The target is the transcriptional regulator MraZ from Ectothiorhodospiraceae.

Target sequence: MFRGQYPLTMDAKGRIAIPARYRAQLEADGGQVITTVDLYQRCIAVYPFAVWEPIEGSLNNVPVADLVGQKLRRRLVGRAVDCDLDAQGRILLSAELRQYAGLEKRVQMVGLGKKFELWDEGRLHLYRRDEQEDPEQAVNLGQEELSAHSLLGTLPL

Starting binder sequence: SKEEGAELYVKALAVGMPFDENNGELFRRFQAALARAKTFEEKRRVVEEYEKIRKELEAEKAAEESQ

Modelled complex:
Amino acid sequence: MFRGQYPLTMDAKGRIAIPARYRAQLEADGGQVITTVDLYQRCIAVYPFAVWEPIEGSLNNVPVADLVGQKLRRRLVGRAVDCDLDAQGRILLSAELRQYAGLEKRVQMVGLGKKFELWDEGRLHLYRRDEQEDPEQAVNLGQEELSAHSLLGTLPL
Amino acid sequence: SKEEGAELYVKALAVGMPFDENNGELFRRFQAALARAKTFEEKRRVVEEYEKIRKELEAEKAAEESQ
Repeated sequence: MFRGQYPLTMDAKGRIAIPARYRAQLEADGGQVITTVDLYQRCIAVYPFAVWEPIEGSLNNVPVADLVGQKLRRRLVGRAVDCDLDAQGRILLSAELRQYAGLEKRVQMVGLGKKFELWDEGRLHLYRRDEQEDPEQAVNLGQEELSAHSLLGTLPL
Repeated sequence: SKEEGAELYVKALAVGMPFDENNGELFRRFQAALARAKTFEEKRRVVEEYEKIRKELEAEKAAEESQ
């Protein structure tokens, strides 16, 4: 289970080192993660392969005539990139995903249970400031719910 | 099971995506309801309830466009 927020540094090639406390967990799952877009925010969603596999299976079963489901499949599976942890526990982020998320050198890893997100530090700061200034969002969601925008974090995967 | 959880997750995304694009109030209500639901069955009921709402809104829109 991924939780908390971790400052990471992305190198010039687009690599980031996974915090050591999570490396053993990911290596036990075969050392592979899937990176893709978040549907709602401009950040990278990262799934351990074991978590991703049944999600992709479900998306691949979406009927051709299901336009909403096909749009979802195109966004999540169509932008997904396989990443292996290297010997130093790093993953390489594709140029397309880095551009989507606006990533610069300073990256924030946000744990969301069975997956985590990679945010540009500046974007995460602005996102959290804007959440605090939205009275409707504060009224409709508790403090913990304001920081948890991912549906996966609230589901029993 | 992992498969049941993944199916519910995918269904939840398919429900929430149109709300996020077209009706932010319903999107926020959906997310709040999911966060309050504690068990798998409670979350499943929330997803099914909001899926029904989405389909009703889509049917109303389709009927209006055909007139």

All structures and binding outcomes described here were computed, and none was measured in an experiment.

Trial 1 made the substitutions D20L/E21M/F30M/A35S in the starting binder. F30, in helix 2, grazed the target's L151, while the other three residues had no regular contact with the target. Predicted binding was reduced, and the variant could not be placed on the target with confidence. These sparse contacts did not explain the loss, and no single substitution could be blamed.

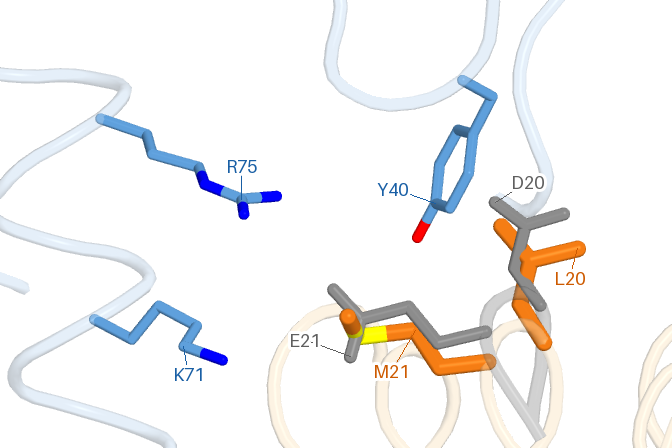
D20L/E21M near the target's Y40, K71 and R75, with old side chains in gray, new ones in orange and target residues in blue. Here and below, any dashes link polar atoms that lie close in one sampled model; only those that persist from model to model count as bonds in the text.

Trial 2 tried K2D/Y9F/V10I, all in helix 1. Y9 hydrogen-bonded to the target's Y47 and packed against Y47, I55, L151, L152 and L155. V10 rested on the target's S58 and L59, and K2 brushed its P54 and L157. Computed binding went down sharply, leaving no reliable pose. Phenylalanine lacks the hydroxyl needed for that hydrogen bond, and isoleucine may have crowded a snug site, but the effects could not be separated.

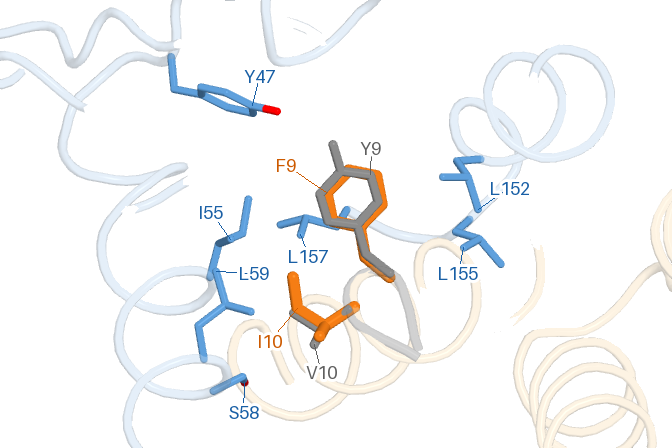
Y9F/V10I with the target's Y47, I55, S58, L59, L152, L155 and L157.

In trial 3, E58D shortened a helix 3 side chain that only skimmed the target's V68. The variant was a much poorer predicted binder, with no dependable placement. So faint a contact did not account for so large a drop.

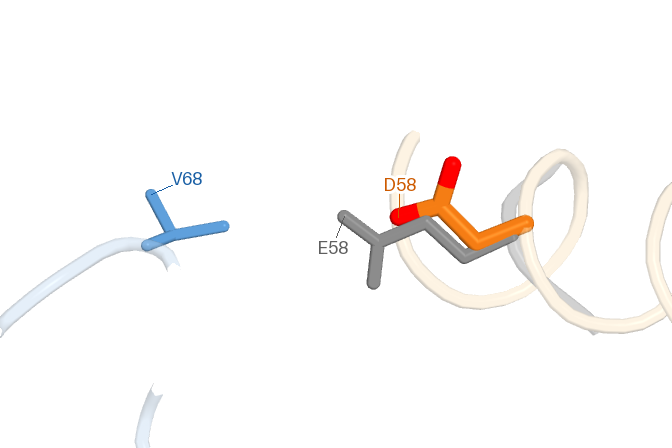
E58D, overlaid on the earlier design's pose, beside the target's V68.

Trial 4 combined E3D/R28F/L34R. In helix 2, R28 formed a salt bridge with the target's E136 and L34 lay against its L151, while E3 had no lasting contact. The set was predicted to destabilize the complex severely, and its binding mode was uncertain. Putting a charged arginine into a hydrophobic contact was a plausible cause, though it was not tested alone.

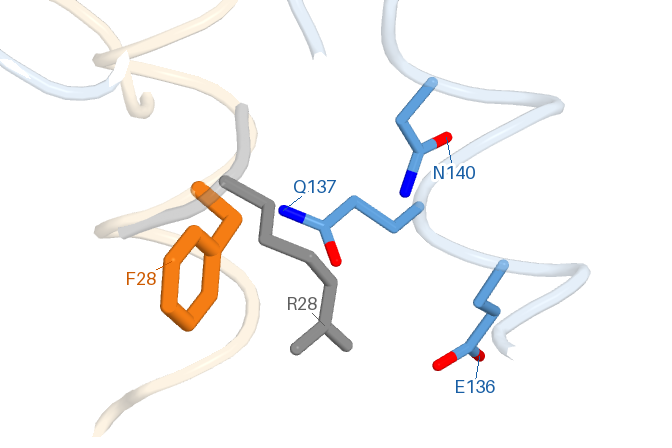
R28F, overlaid on the earlier design's pose, with the target's E136, Q137 and N140.

Trial 5 introduced Y9V/A14I/A35R. Y9 sat among the target's Y47, I55 and nearby leucines, A14 lightly touched its V68 and L72, and A35 had no steady partner. Predicted binding was greatly reduced, with no trustworthy pose. Valine offers neither the reach nor the hydroxyl of tyrosine, which may have contributed.

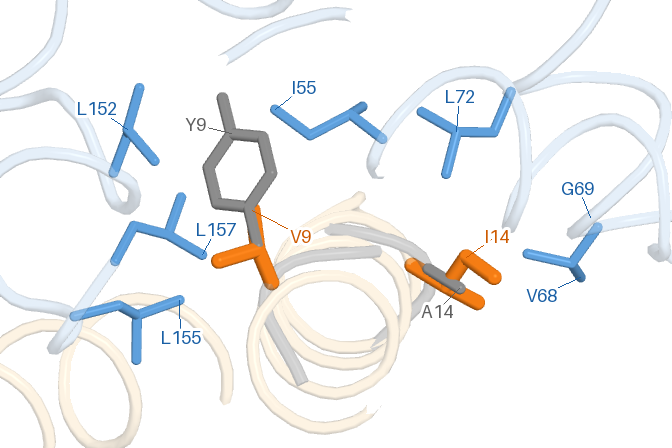
Y9V/A14I, overlaid on the earlier design's pose, with target residues including I55, V68, L72 and L155.

Trial 6 tested L34A alone, trimming the leucine that lay against the target's L151. This was expected to reduce affinity substantially, and no convincing pose emerged. Together with trial 4, it suggested that position 34 needed hydrophobic bulk, whether to cover L151 or to support the binder's own fold.

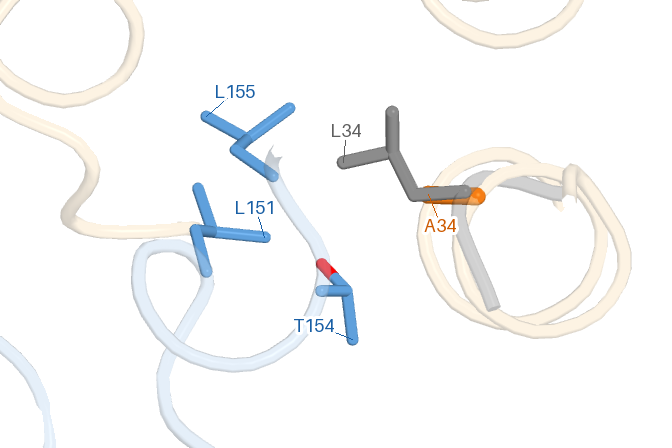
L34A, overlaid on the earlier design's pose, with the target's L151, T154 and L155.

In trial 7, P18Y replaced a helix 1 proline that made no consistent contact with the target. Computed binding went up, and this variant took over from the starting design as the running best. The new tyrosine packed against the target's V68. The gain probably came from covering that hydrophobic side chain, and perhaps also from removing proline, which cannot donate a backbone hydrogen bond within a helix.

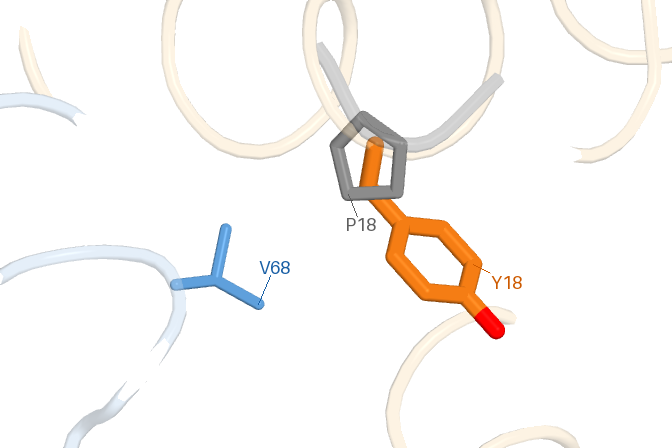
P18Y beside the target's V68.

Trial 8 added F27Y/R28L/E58N to the P18Y design. F27 leaned on the target's Y40, R28 paired with its E136, and E58 grazed its V68. The result was a poorer predicted binder. Y27 still met Y40, L28 exchanged the salt bridge for packing on the target's L141, and N58 lost touch with the target. Which change cost the most remained unclear.

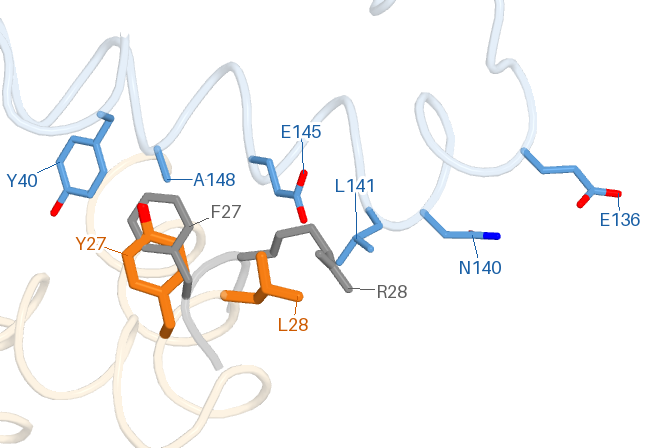
F27Y/R28L with target residues including Y40, E136 and L141.

Trial 9 examined R28A, removing the arginine that paired with the target's E136. Predicted binding was essentially unchanged, and the substitution was not kept. A28 made no regular contact, while the binder's A12 picked up packing on the target's L155. The salt bridge appeared dispensable, so its loss was unlikely to be the whole explanation for trials 4 and 8.

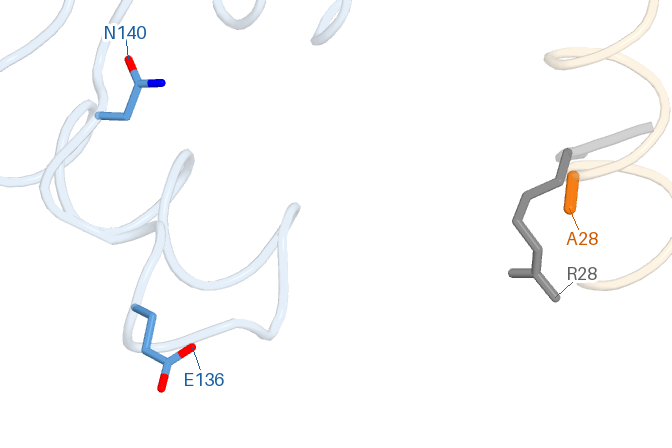
R28A near the target's E136 and N140.

Trial 10 made the substitution L13F in helix 1, where leucine nestled against the target's L39 and L72. It was predicted to destabilize the complex. The phenylalanine kept L72 and reached the target's L76 and L152 but lost L39, and the binder's R54 gained a salt bridge with the target's D66. Despite the new contacts, the rigid ring seemed to suit this hydrophobic site less well than leucine did.

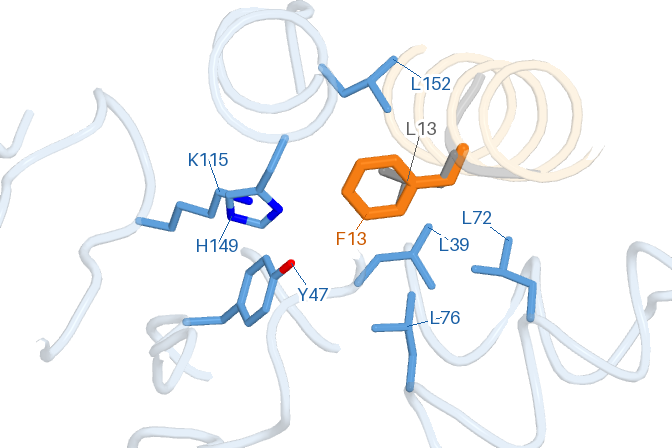
L13F among target residues including L39, L72, L76 and L152.

Trial 11 brought together Y9H/E21M/A35P/K43E. In the running best, Y9 hydrogen-bonded to the target's Y47 amid hydrophobic packing, and E21 formed salt bridges with its K71 and R75. A35 touched the target's L146, and K43 lay along its T154 and L155.

Computed binding fell steeply. H9 retained only I55, M21 merely packed on K71, P35 brushed the target's L151, and E43 had no stable contact. The binder's M17 also lost R75, although the bridge from its R54 to the target's D66 appeared again. Several contacts had weakened at once, and proline may have disturbed helix 2 as well.

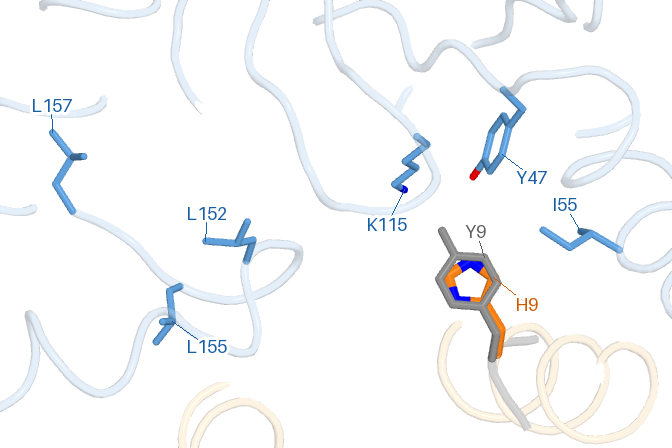
Y9H with target residues including Y47, I55, L152 and L155.

Trial 12 tried G5L/A35E/K38E. G5, in helix 1, just reached the target's P156 and L157, A35 rested on its L146, and the loop residue K38 had no steady partner. Predicted binding stayed about level, so the running best stood. L5 packed on P156 and L157, E35 grazed the target's T154, E38 remained unengaged, and the binder's K43 gained a hydrogen bond to the T154 backbone. Any benefit was apparently small or offset by the other changes.

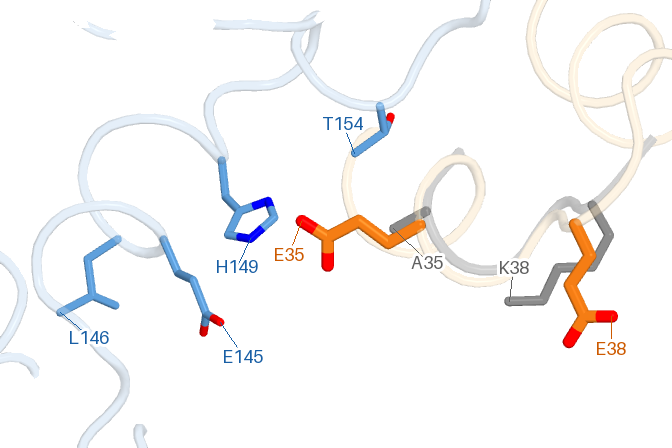
A35E/K38E near the target's E145, L146, H149 and T154.

In trial 13, A14E replaced the alanine that lightly touched the target's V68 and L72. No real change in affinity was expected, and the substitution was left behind. The glutamate packed on the target's V68 and G69 and hydrogen-bonded to the G69 backbone, but it also approached the negatively charged D66. That repulsion may have cancelled the value of the new contacts.

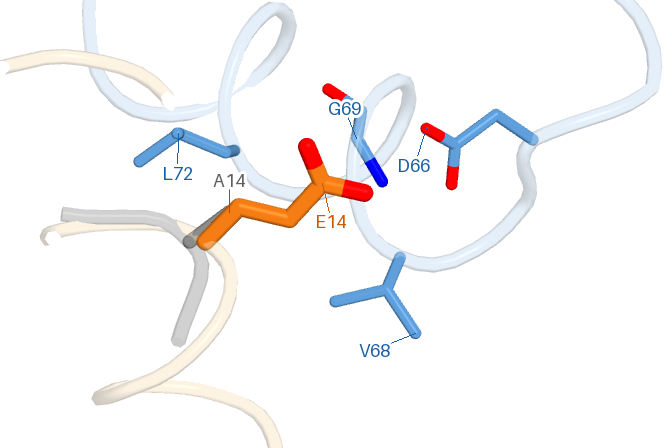
A14E with the target's D66, V68, G69 and L72.

Trial 14 combined G5E/F19L/S66G. Only G5 met the target, with its faint contact to P156 and L157. Predicted binding was improved, and all three substitutions joined P18Y in the running best. E5 packed on P156 and L157 and formed a salt bridge with the target's K114, while L19 and G66 made no regular contact. Since L5 had offered similar packing without a net gain, the charge pair was an attractive explanation, though neither substitution at position 5 was tested alone.

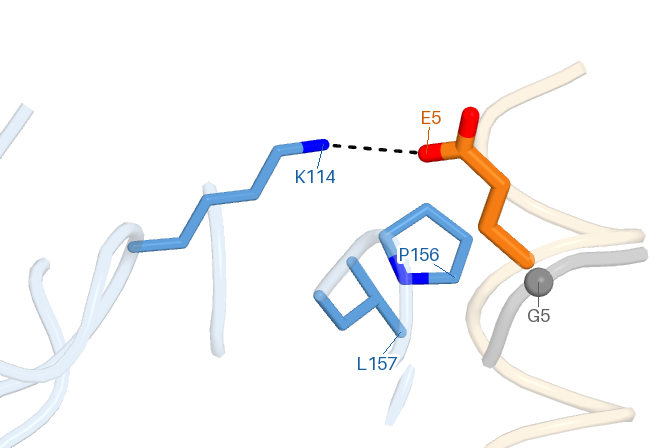
G5E with the target's K114, P156 and L157.

Trial 15 introduced A35S/R44K/E51T/K61L, the first in helix 2 and the rest in helix 3. None of the old residues held a steady target contact in the running best. The variant was a better predicted binder, and all four substitutions were carried forward. The new side chains made no steady contacts either, but the binder's M17 now packed on the target's L39, and its E58 on the target's V68. A small shift in how the helices sat may have been responsible, but it could not be traced to one substitution.

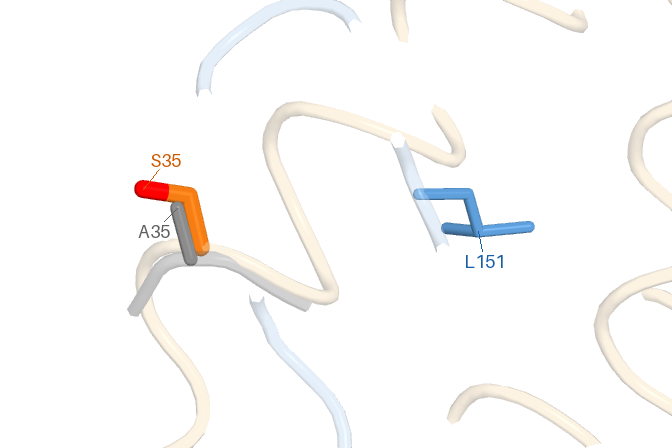
A35S near the target's L151.

Trial 16 tested E21M by itself, replacing the helix 1 glutamate that bridged to the target's K71 and R75. Computed binding went down. The methionine only skimmed K71, and the binder's M17 lost its packing on the target's L39. A neutral side chain cannot pair with those positive charges, so the salt bridges probably helped hold this part of the helix in place.

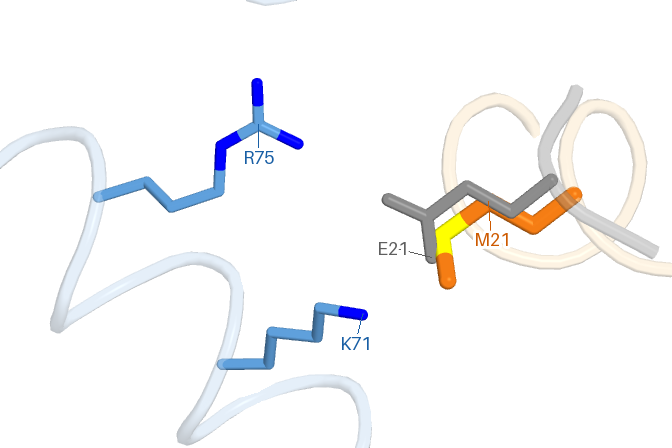
E21M beside the target's K71 and R75.

Trial 17 made the substitutions A6M/Y9E/M17Y/E58W. A6 fitted against the target's P54 and I55, and Y9 held its site by the target's Y47. M17 packed on the target's L39, V68, K71, L72 and R75, with a backbone hydrogen bond to Y40, while E58 touched the target's V68 close to D66. The set was expected to reduce affinity drastically, and no credible pose was found. Three enlarged side chains and a charge in a hydrophobic site offered several possible causes.

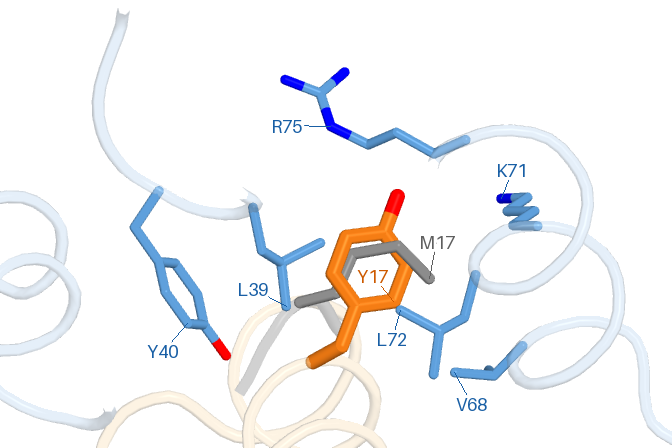
M17Y with the target's L39, Y40, V68, K71, L72 and R75.

Trial 18 tried Y9K alone, replacing the tyrosine that hydrogen-bonded to the target's Y47 and packed on Y47, I55, L155 and L157. Predicted binding was sharply reduced. The lysine kept the L157 packing and hydrogen-bonded to the backbone of the target's L152 and L157, but it lost the other contacts and came near the positive K115. Like the other variants at position 9, it probably could not match tyrosine's combination of a large ring and a well-placed hydroxyl.

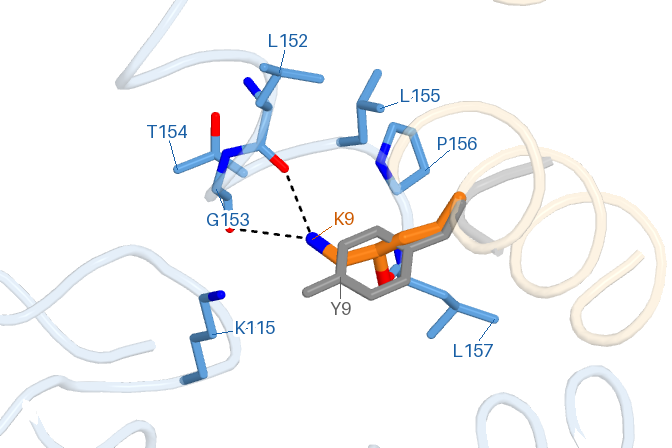
Y9K with target residues including K115, L152, L155 and L157.

The best design overall came from trial 15 and carried G5E/P18Y/F19L/A35S/R44K/E51T/K61L/S66G. It was a far better predicted binder than the starting design, with a confidently modelled interface.

Final binder sequence: SKEEEAELYVKALAVGMYLDENNGELFRRFQAALSRAKTFEEKKRVVEEYTKIRKELEAELAAEEGQ

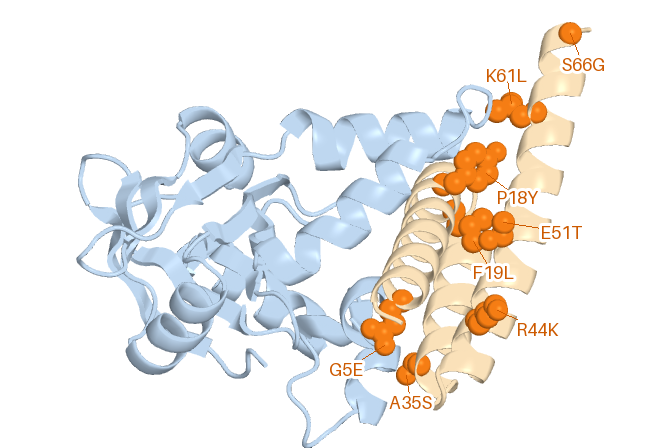
The whole final complex, with the target in pale blue, the binder in pale orange and side chains that differ from the start as orange spheres.

For this target, the predictions favored a binder whose first helix laid well-fitted hydrophobic side chains across the surface. They favored tyrosine at position 9 against the target's Y47, leucine at 13 by its L39 and L72, and tyrosine rather than proline at 18 against its V68. A6, V10 and M17 completed that face, though none was varied alone. From helix 2, L34 needed its hydrophobic bulk by the target's L151, and F27 rested on the target's Y40. From helix 3, K43 packed on the target's L155, R54 paired with its D66, and E58 touched its V68.

Among the charges, the predictions favored glutamate at 21 facing the target's K71 and R75, and probably at 5 facing its K114, whereas the salt bridge from the binder's R28 was expendable. They argued against replacing Y9, putting phenylalanine at 13, shrinking L34, neutralizing E21 or, for reasons the contacts left unclear, shortening E58 to aspartate.